Side-chain swaps in a minibinder against a DUF4332 domain-containing protein

The target was a DUF4332 domain-containing protein from a Chloroflexaceae bacterium.

Target sequence: MDYPIGEVYGVDGEMKAQLLEMGITTTYQLLERVMDGTSHRALAEQLNVPVSQITSWVNRADLMRLNGVGREMANLLEEGGVDSCKELQHRVAANLQAKLKEINNAQKIAHHAPTVTQVQSWIEQAKKLAAN

Starting minibinder: SAARLRRELRRYARRIRALIERYADDAEGLRDALRELFYEFIDRHEAEFPYRELDRALRRFRDILRAIDEADDLAEARRSQYEKAELLEQ

Every structure and outcome described here came from computational prediction, and none was measured in an experiment.

Step 1. The swaps F38L/R62E, made in the starting design, greatly reduced predicted binding. F38, on the binder's second helix, had rested against target E87. R62, on the third helix, had formed a salt bridge with that same glutamate and a hydrogen bond to the backbone of target G81, although it also lay near the like charge of target R91. The variant could not be placed on the target with confidence. A glutamate at 62 would plausibly repel E87, and leucine offers less surface than phenylalanine, but the effects of the two swaps could not be separated. The starting design remained the current lead.

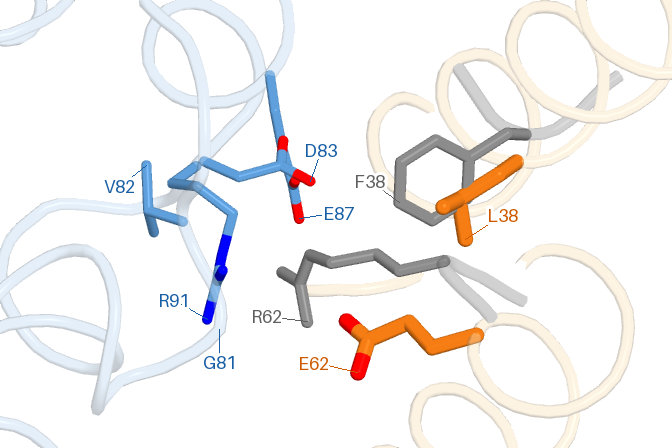
The F38L/R62E swaps beside target G81, D83, E87 and R91, with old side chains in gray, new ones in orange and target residues in blue. Each close-up shows one of several predicted models, with close polar atoms joined by dashes; only those that persist from model to model count as bonds in the text.

Step 2. With I42E, predicted binding fell sharply. I42, on the second helix, had lain against target H90 and R91, whose ring and long side chain offer nonpolar surface despite their polar groups. No reliable model of the complex emerged for the variant. Glutamate might seem a natural partner for an arginine, but burying a carboxylate means stripping away its water, and this site probably depended on close hydrophobic contact. The swap was dropped.

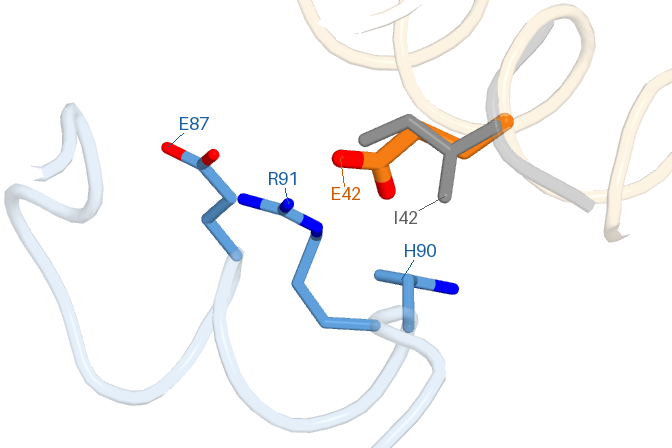
I42E, overlaid on the earlier design's pose, with target E87, H90 and R91.

Step 3. The pair F38I/R66D reduced predicted binding. The first swap replaced the aromatic ring next to target E87 with a smaller, branched side chain. The second reversed the charge of a third-helix residue that had only grazed target S52, T55, S56 and D83. The variant's position on the target was uncertain, so its new contacts could not be read. Poorer packing at 38 and repulsion between binder D66 and target D83 were both possible causes, and neither swap was kept.

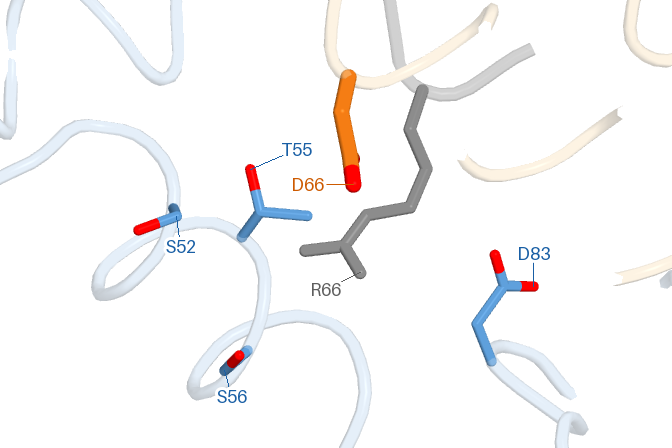
R66D near target S52, T55, S56 and D83.

Step 4. L65I improved predicted binding. Neither the leucine nor the isoleucine at this third-helix position made a persistent contact with the target, so the contacts did not explain the gain. The two side chains are the same size but branch at different carbons, and the difference may have adjusted how the binder's helices fitted together. The L65I variant became the current lead.

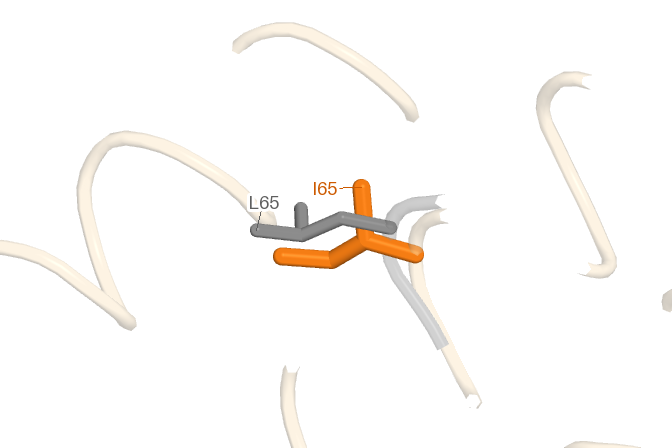
L65I, with no target residue near enough to be drawn.

Step 5. Predicted binding was reduced by D72E. D72, in the loop after the binder's third helix, had formed a salt bridge with target R41, whereas the longer glutamate hardly reached that residue. The backbone hydrogen bonds from binder E70 to R41 and from binder E46 to target N95 also disappeared. Binder E28 gained contact with target S39, and binder R35 and Y39 gained hydrogen bonds to target S84, evidently without making up the difference. Since the charge was the same, the result suggested that side-chain length mattered in this loop. D72 was retained.

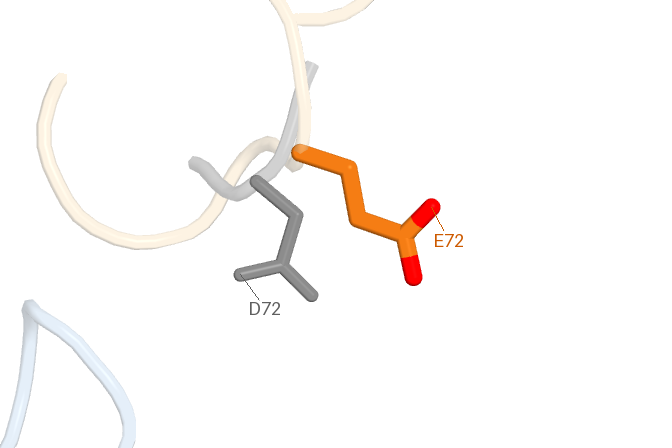
D72E, with the old binder overlaid on the new pose and no target residue within drawing range.

Step 6. The swap R59L reduced predicted binding. R59, on the third helix, had sat close to target K99, an apparently unfavorable meeting of positive charges. Leucine removed that repulsion but only brushed target G81 and K99. Binder R62 gained a salt bridge to target D83 and no longer lay close to target R91, while binder E70 and D72 lost their bonds to target R41. Those distant losses may have outweighed any local relief, a reminder that a like-charge pair cannot be judged apart from the rest of the interface. The current lead kept R59.

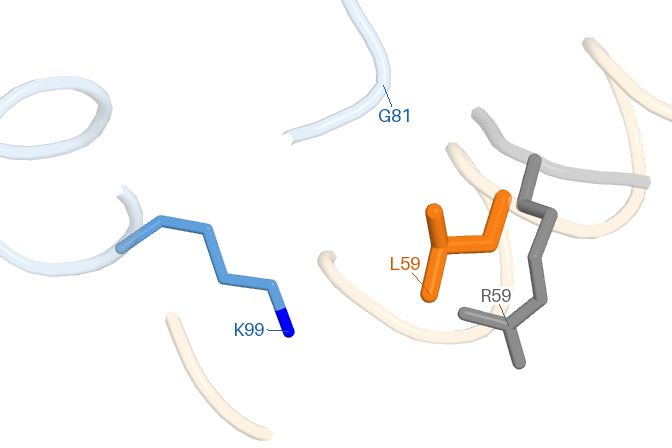
R59L beside target G81 and K99.

Step 7. R4E lowered predicted binding. Position 4 lay near the start of the binder's first helix and had no lasting contact with the target as either arginine or glutamate. The reversal made the binder's net charge more negative, which could have acted at a distance, but the contacts offered no explanation. The swap was not carried forward.

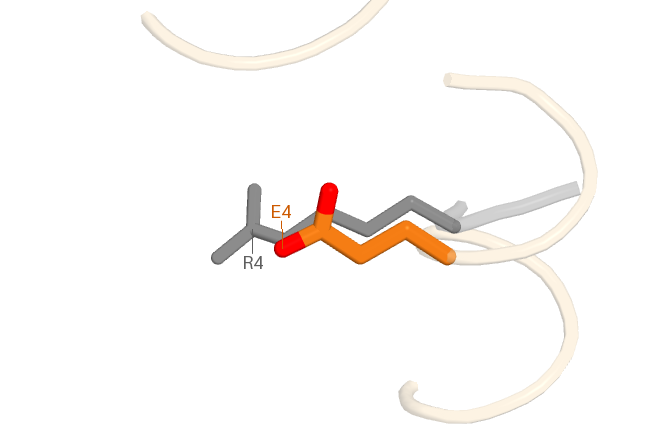
R4E, shown without target residues because none lies close by.

Step 8. Together, D43E/A47V reduced predicted binding. Both positions lay on the second helix. D43 had touched target H90 and formed a hydrogen bond with it, and the glutamate did likewise. A47 had made glancing contact with target V92 and N95, of which the valine retained only the touch on V92. Farther off, binder D55 no longer rested against target K99. The larger side chains thus added no new interaction and may have nudged the binder out of position, though the responsible swap could not be identified. Both were discarded.

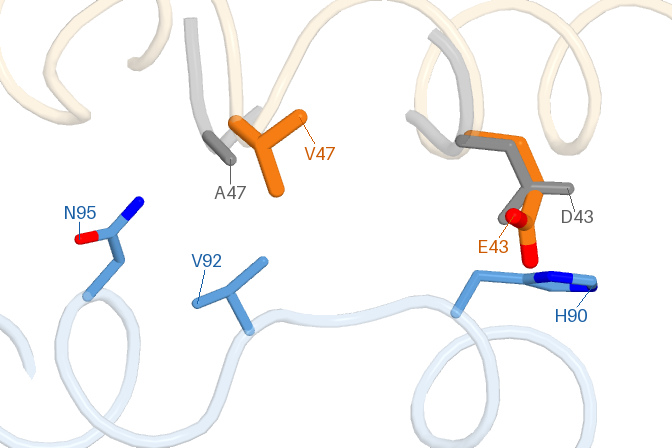
D43E/A47V with target H90, V92 and N95.

Step 9. Predicted binding declined with R62T. The arginine had reached from the third helix to target G81, lying against it and donating a hydrogen bond to its backbone, and had also paired with target E87. The short, neutral threonine made no sustained contact with the target, and the backbone hydrogen bond from binder E70 to target R41 was lost too. Arginine's reach and polar bonds appeared to be worth more than the cost of sitting near target R91. This agreed with the result of step 1, and R62 stayed.

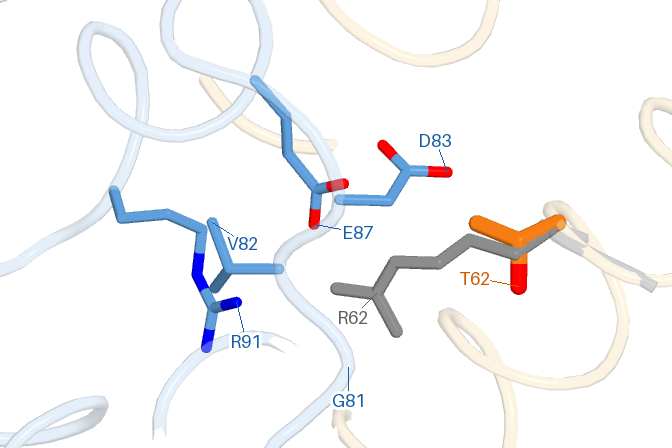
R62T facing target G81, V82, D83, E87 and R91.

Step 10. R66M/A71Q brought a large reduction in predicted binding. In the current lead, R66 formed hydrogen bonds with target S56 and the backbone of target S52. Methionine, which has no side-chain donor, lost steady contact altogether. In the following loop, the backbone of A71 had been hydrogen bonded to target R41, which the glutamine merely skimmed. Binder R35, Y39 and D69 picked up contacts with target D83, S84 and V51, respectively, but binder E46, Y51 and R52 lost interactions with target N95, A98 and E102. The losses at both ends of the interface probably contributed, although neither swap could be blamed alone. The current lead stood.

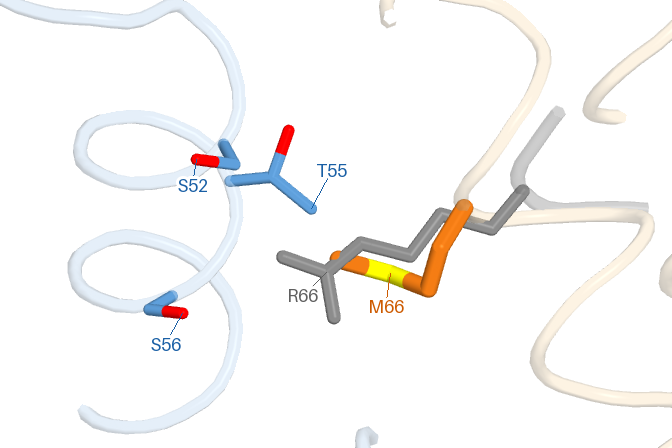
R66M next to target S52, T55 and S56.

Step 11. The combination D43L/A47F strongly reduced predicted binding. Leucine could not reproduce the hydrogen bond from binder D43 to target H90, and phenylalanine put a large ring where A47 had lightly met target V92 and N95. The prediction found no dependable arrangement for the complex. A lost polar bond, crowding, or both could have been the cause. As in step 8, a pair of larger residues did not suit this stretch of the second helix, and the originals were kept.

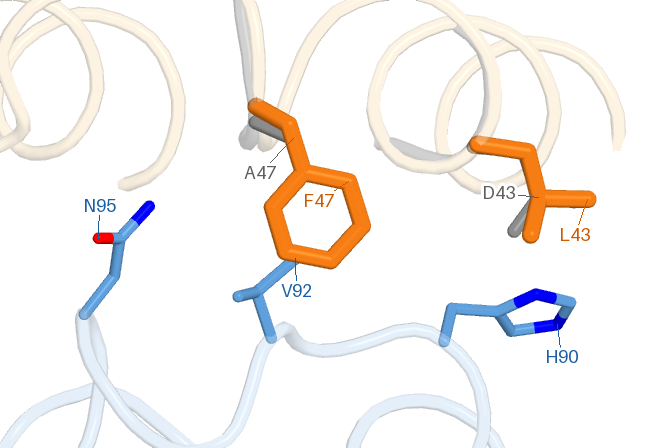
D43L/A47F, superimposed on the earlier design's pose, with target H90, V92 and N95.

Step 12. After E46A, predicted binding was much reduced. From the second helix, E46 had lain across target R91 and V92, making a salt bridge with the former and a hydrogen bond to the backbone of the latter. It also had a backbone hydrogen bond with target N95. Alanine left only a methyl group in its place, and the variant had no well-defined position on the target. The site seemed to need a side chain with reach and a polar tip, although this swap could not show whether the negative charge itself mattered. It was set aside.

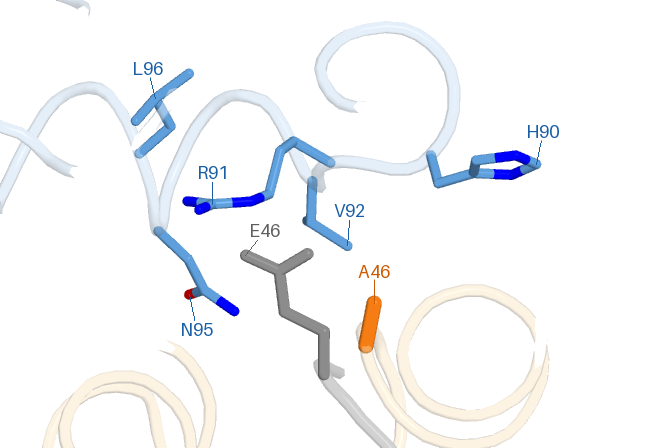
E46A among target H90, R91, V92, N95 and L96.

Step 13. The swaps L9A/F38K improved predicted binding. Position 9, on the first helix, had no regular contact with the target before or after. At 38, phenylalanine had simply leaned on target E87, whereas lysine formed salt bridges with both D83 and E87. The binder shifted on the target, bringing its E28 against target S39 and its E28 and R31 into hydrogen bonds with target H40. In exchange, binder E46 lost its salt bridge to target R91 and its backbone bond to target N95, and binder Y51 lost contact with N95. Matching a positive charge to the acidic patch was the likeliest source of the gain, but L9A may have contributed through the binder's fold. The variant became the current lead, carrying both swaps along with L65I.

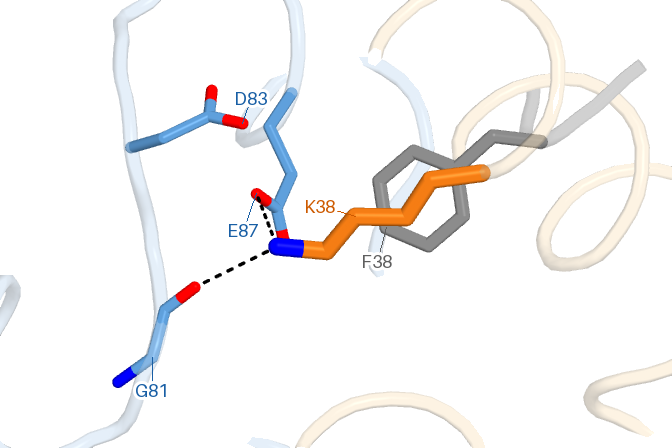
F38K alongside target G81, D83 and E87.

Step 14. H45V/I68V reduced predicted binding. Position 45, on the second helix, stayed out of steady contact with the target. On the third helix, I68 had only grazed target R41, while V68 made a backbone hydrogen bond with it. Binder E46 recovered its salt bridge to target R91 and exchanged one kind of hydrogen bond to target N95 for another. Binder Y51 came against target A98, and binder E70 lost its hydrogen bond to target S52. These mixed changes did not account for the decline. Valine's modest helix-forming tendency or smaller volume may have unsettled the binder, and neither swap was adopted.

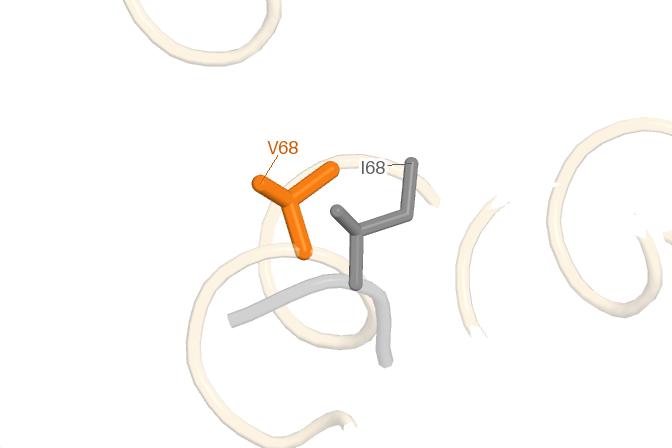
I68V, with the old binder superimposed on the new pose and no target residue close enough to show.

Step 15. Predicted binding improved with E46K. In the current lead, E46 touched target V92 and was hydrogen bonded to its backbone and to target N95, but had no salt bridge with target R91. Lysine preserved the contact with V92 and formed a hydrogen bond to the backbone of target H90, an interaction suited to an amino group facing a carbonyl oxygen. Binder Y51 and R62 also settled against target N95 and G81, respectively. Taken with step 12, this suggested that length and hydrogen bonding mattered more at 46 than negative charge, at least in the shifted pose. E46K joined the current lead.

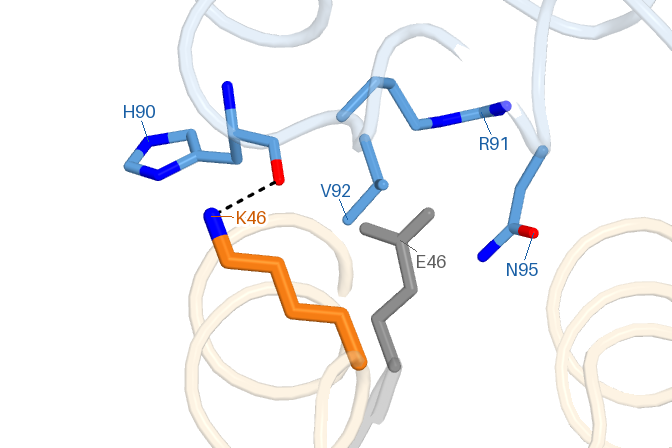
E46K with target H90, R91, V92 and N95.

Step 16. A71M reduced predicted binding by a wide margin. By this stage the loop residue A71 had only a faint contact with target R41, yet the methionine variant could not be positioned reliably. So slight a contact hardly explained the loss. A long side chain may have crowded the loop or its approach to R41, which would also fit the result with glutamine in step 10. Alanine was retained.

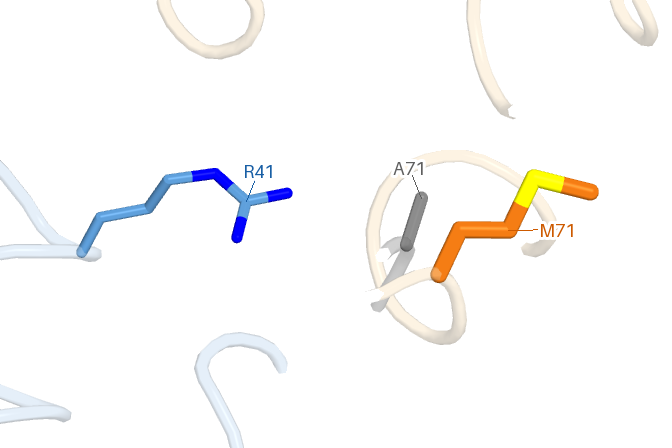
A71M, laid over the earlier design's pose, near target R41.

Step 17. With K38R, predicted binding dropped steeply. K38 had bridged target D83 and E87, and although arginine kept the positive charge, the prediction gave no trustworthy complex. Its broad, flat guanidinium group may have fitted between the carboxylates less well than lysine's compact tip, or come too near target R91. Size alone was an unlikely reason, since phenylalanine had been accommodated here in the earlier pose. The current lead kept K38.

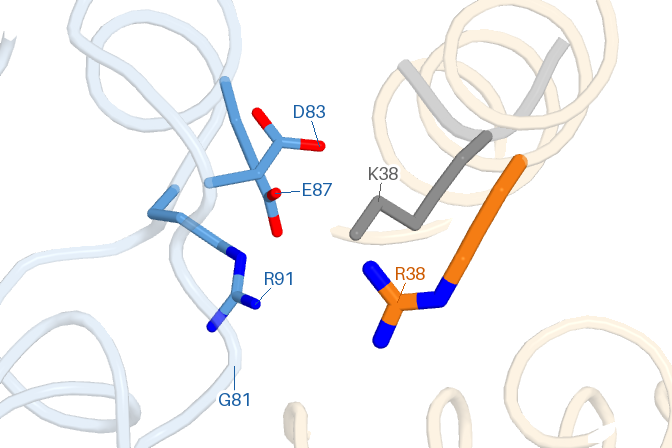
K38R, placed on the earlier design's pose, with target G81, D83, E87 and R91.

The best design overall was the one from step 15, carrying L9A/F38K/E46K/L65I. Its predicted binding was greatly improved over the start, and its interface was modelled with confidence.

Final minibinder: SAARLRREARRYARRIRALIERYADDAEGLRDALRELKYEFIDRHKAEFPYRELDRALRRFRDIIRAIDEADDLAEARRSQYEKAELLEQ

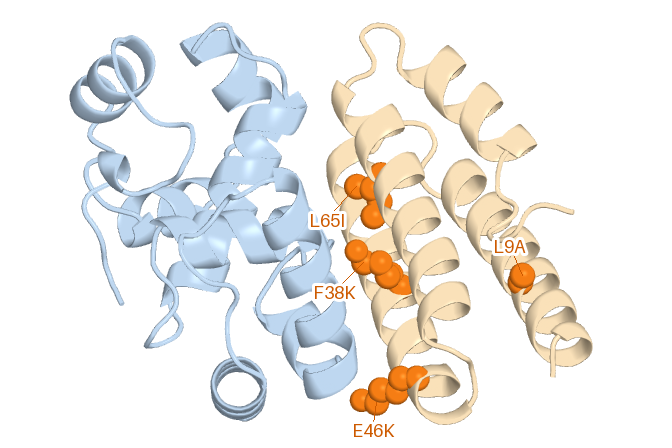
The whole final complex, with the target in pale blue, the binder in pale orange and the side chains that differ from the start as orange spheres.

The predictions favored a binder whose second helix followed the target surface from D83 to V92. They preferred lysine at binder 38 to meet target D83 and E87, hydrophobic isoleucine at 42 against target H90 and R91, and aspartate at 43 to hydrogen bond with H90. Position 46 called for a long polar side chain, with lysine the best of those tried. Untested binder residues completed this face: R35 paired with target D83, E36 with K86, and Y39 lay across D83, K86, E87 and H90, while E28 and R31 bonded to target H40.

On the third helix, the predictions favored a long hydrogen-bond donor at 62, where arginine finally lay against target G81 and bonded to the backbone of E78 and E79. Binder Y51 and D55 held target K99 at one end, and binder D69 and E70 met target R41, V51, S52 and T55 at the other. Isoleucine at 65 was preferred to leucine without any steady target contact.

The changes to avoid, according to the predictions, were a negative charge at 42, short side chains at 46 or 62, arginine at 38, and longer residues at loop positions 71 and 72. Paired swaps also argued, less firmly, against enlarging 43 and 47 or replacing R66. Neither conserving a charge nor removing an apparent repulsion was a safe guide to predicted binding, which seemed to depend on each side chain's length and shape as well as its charge.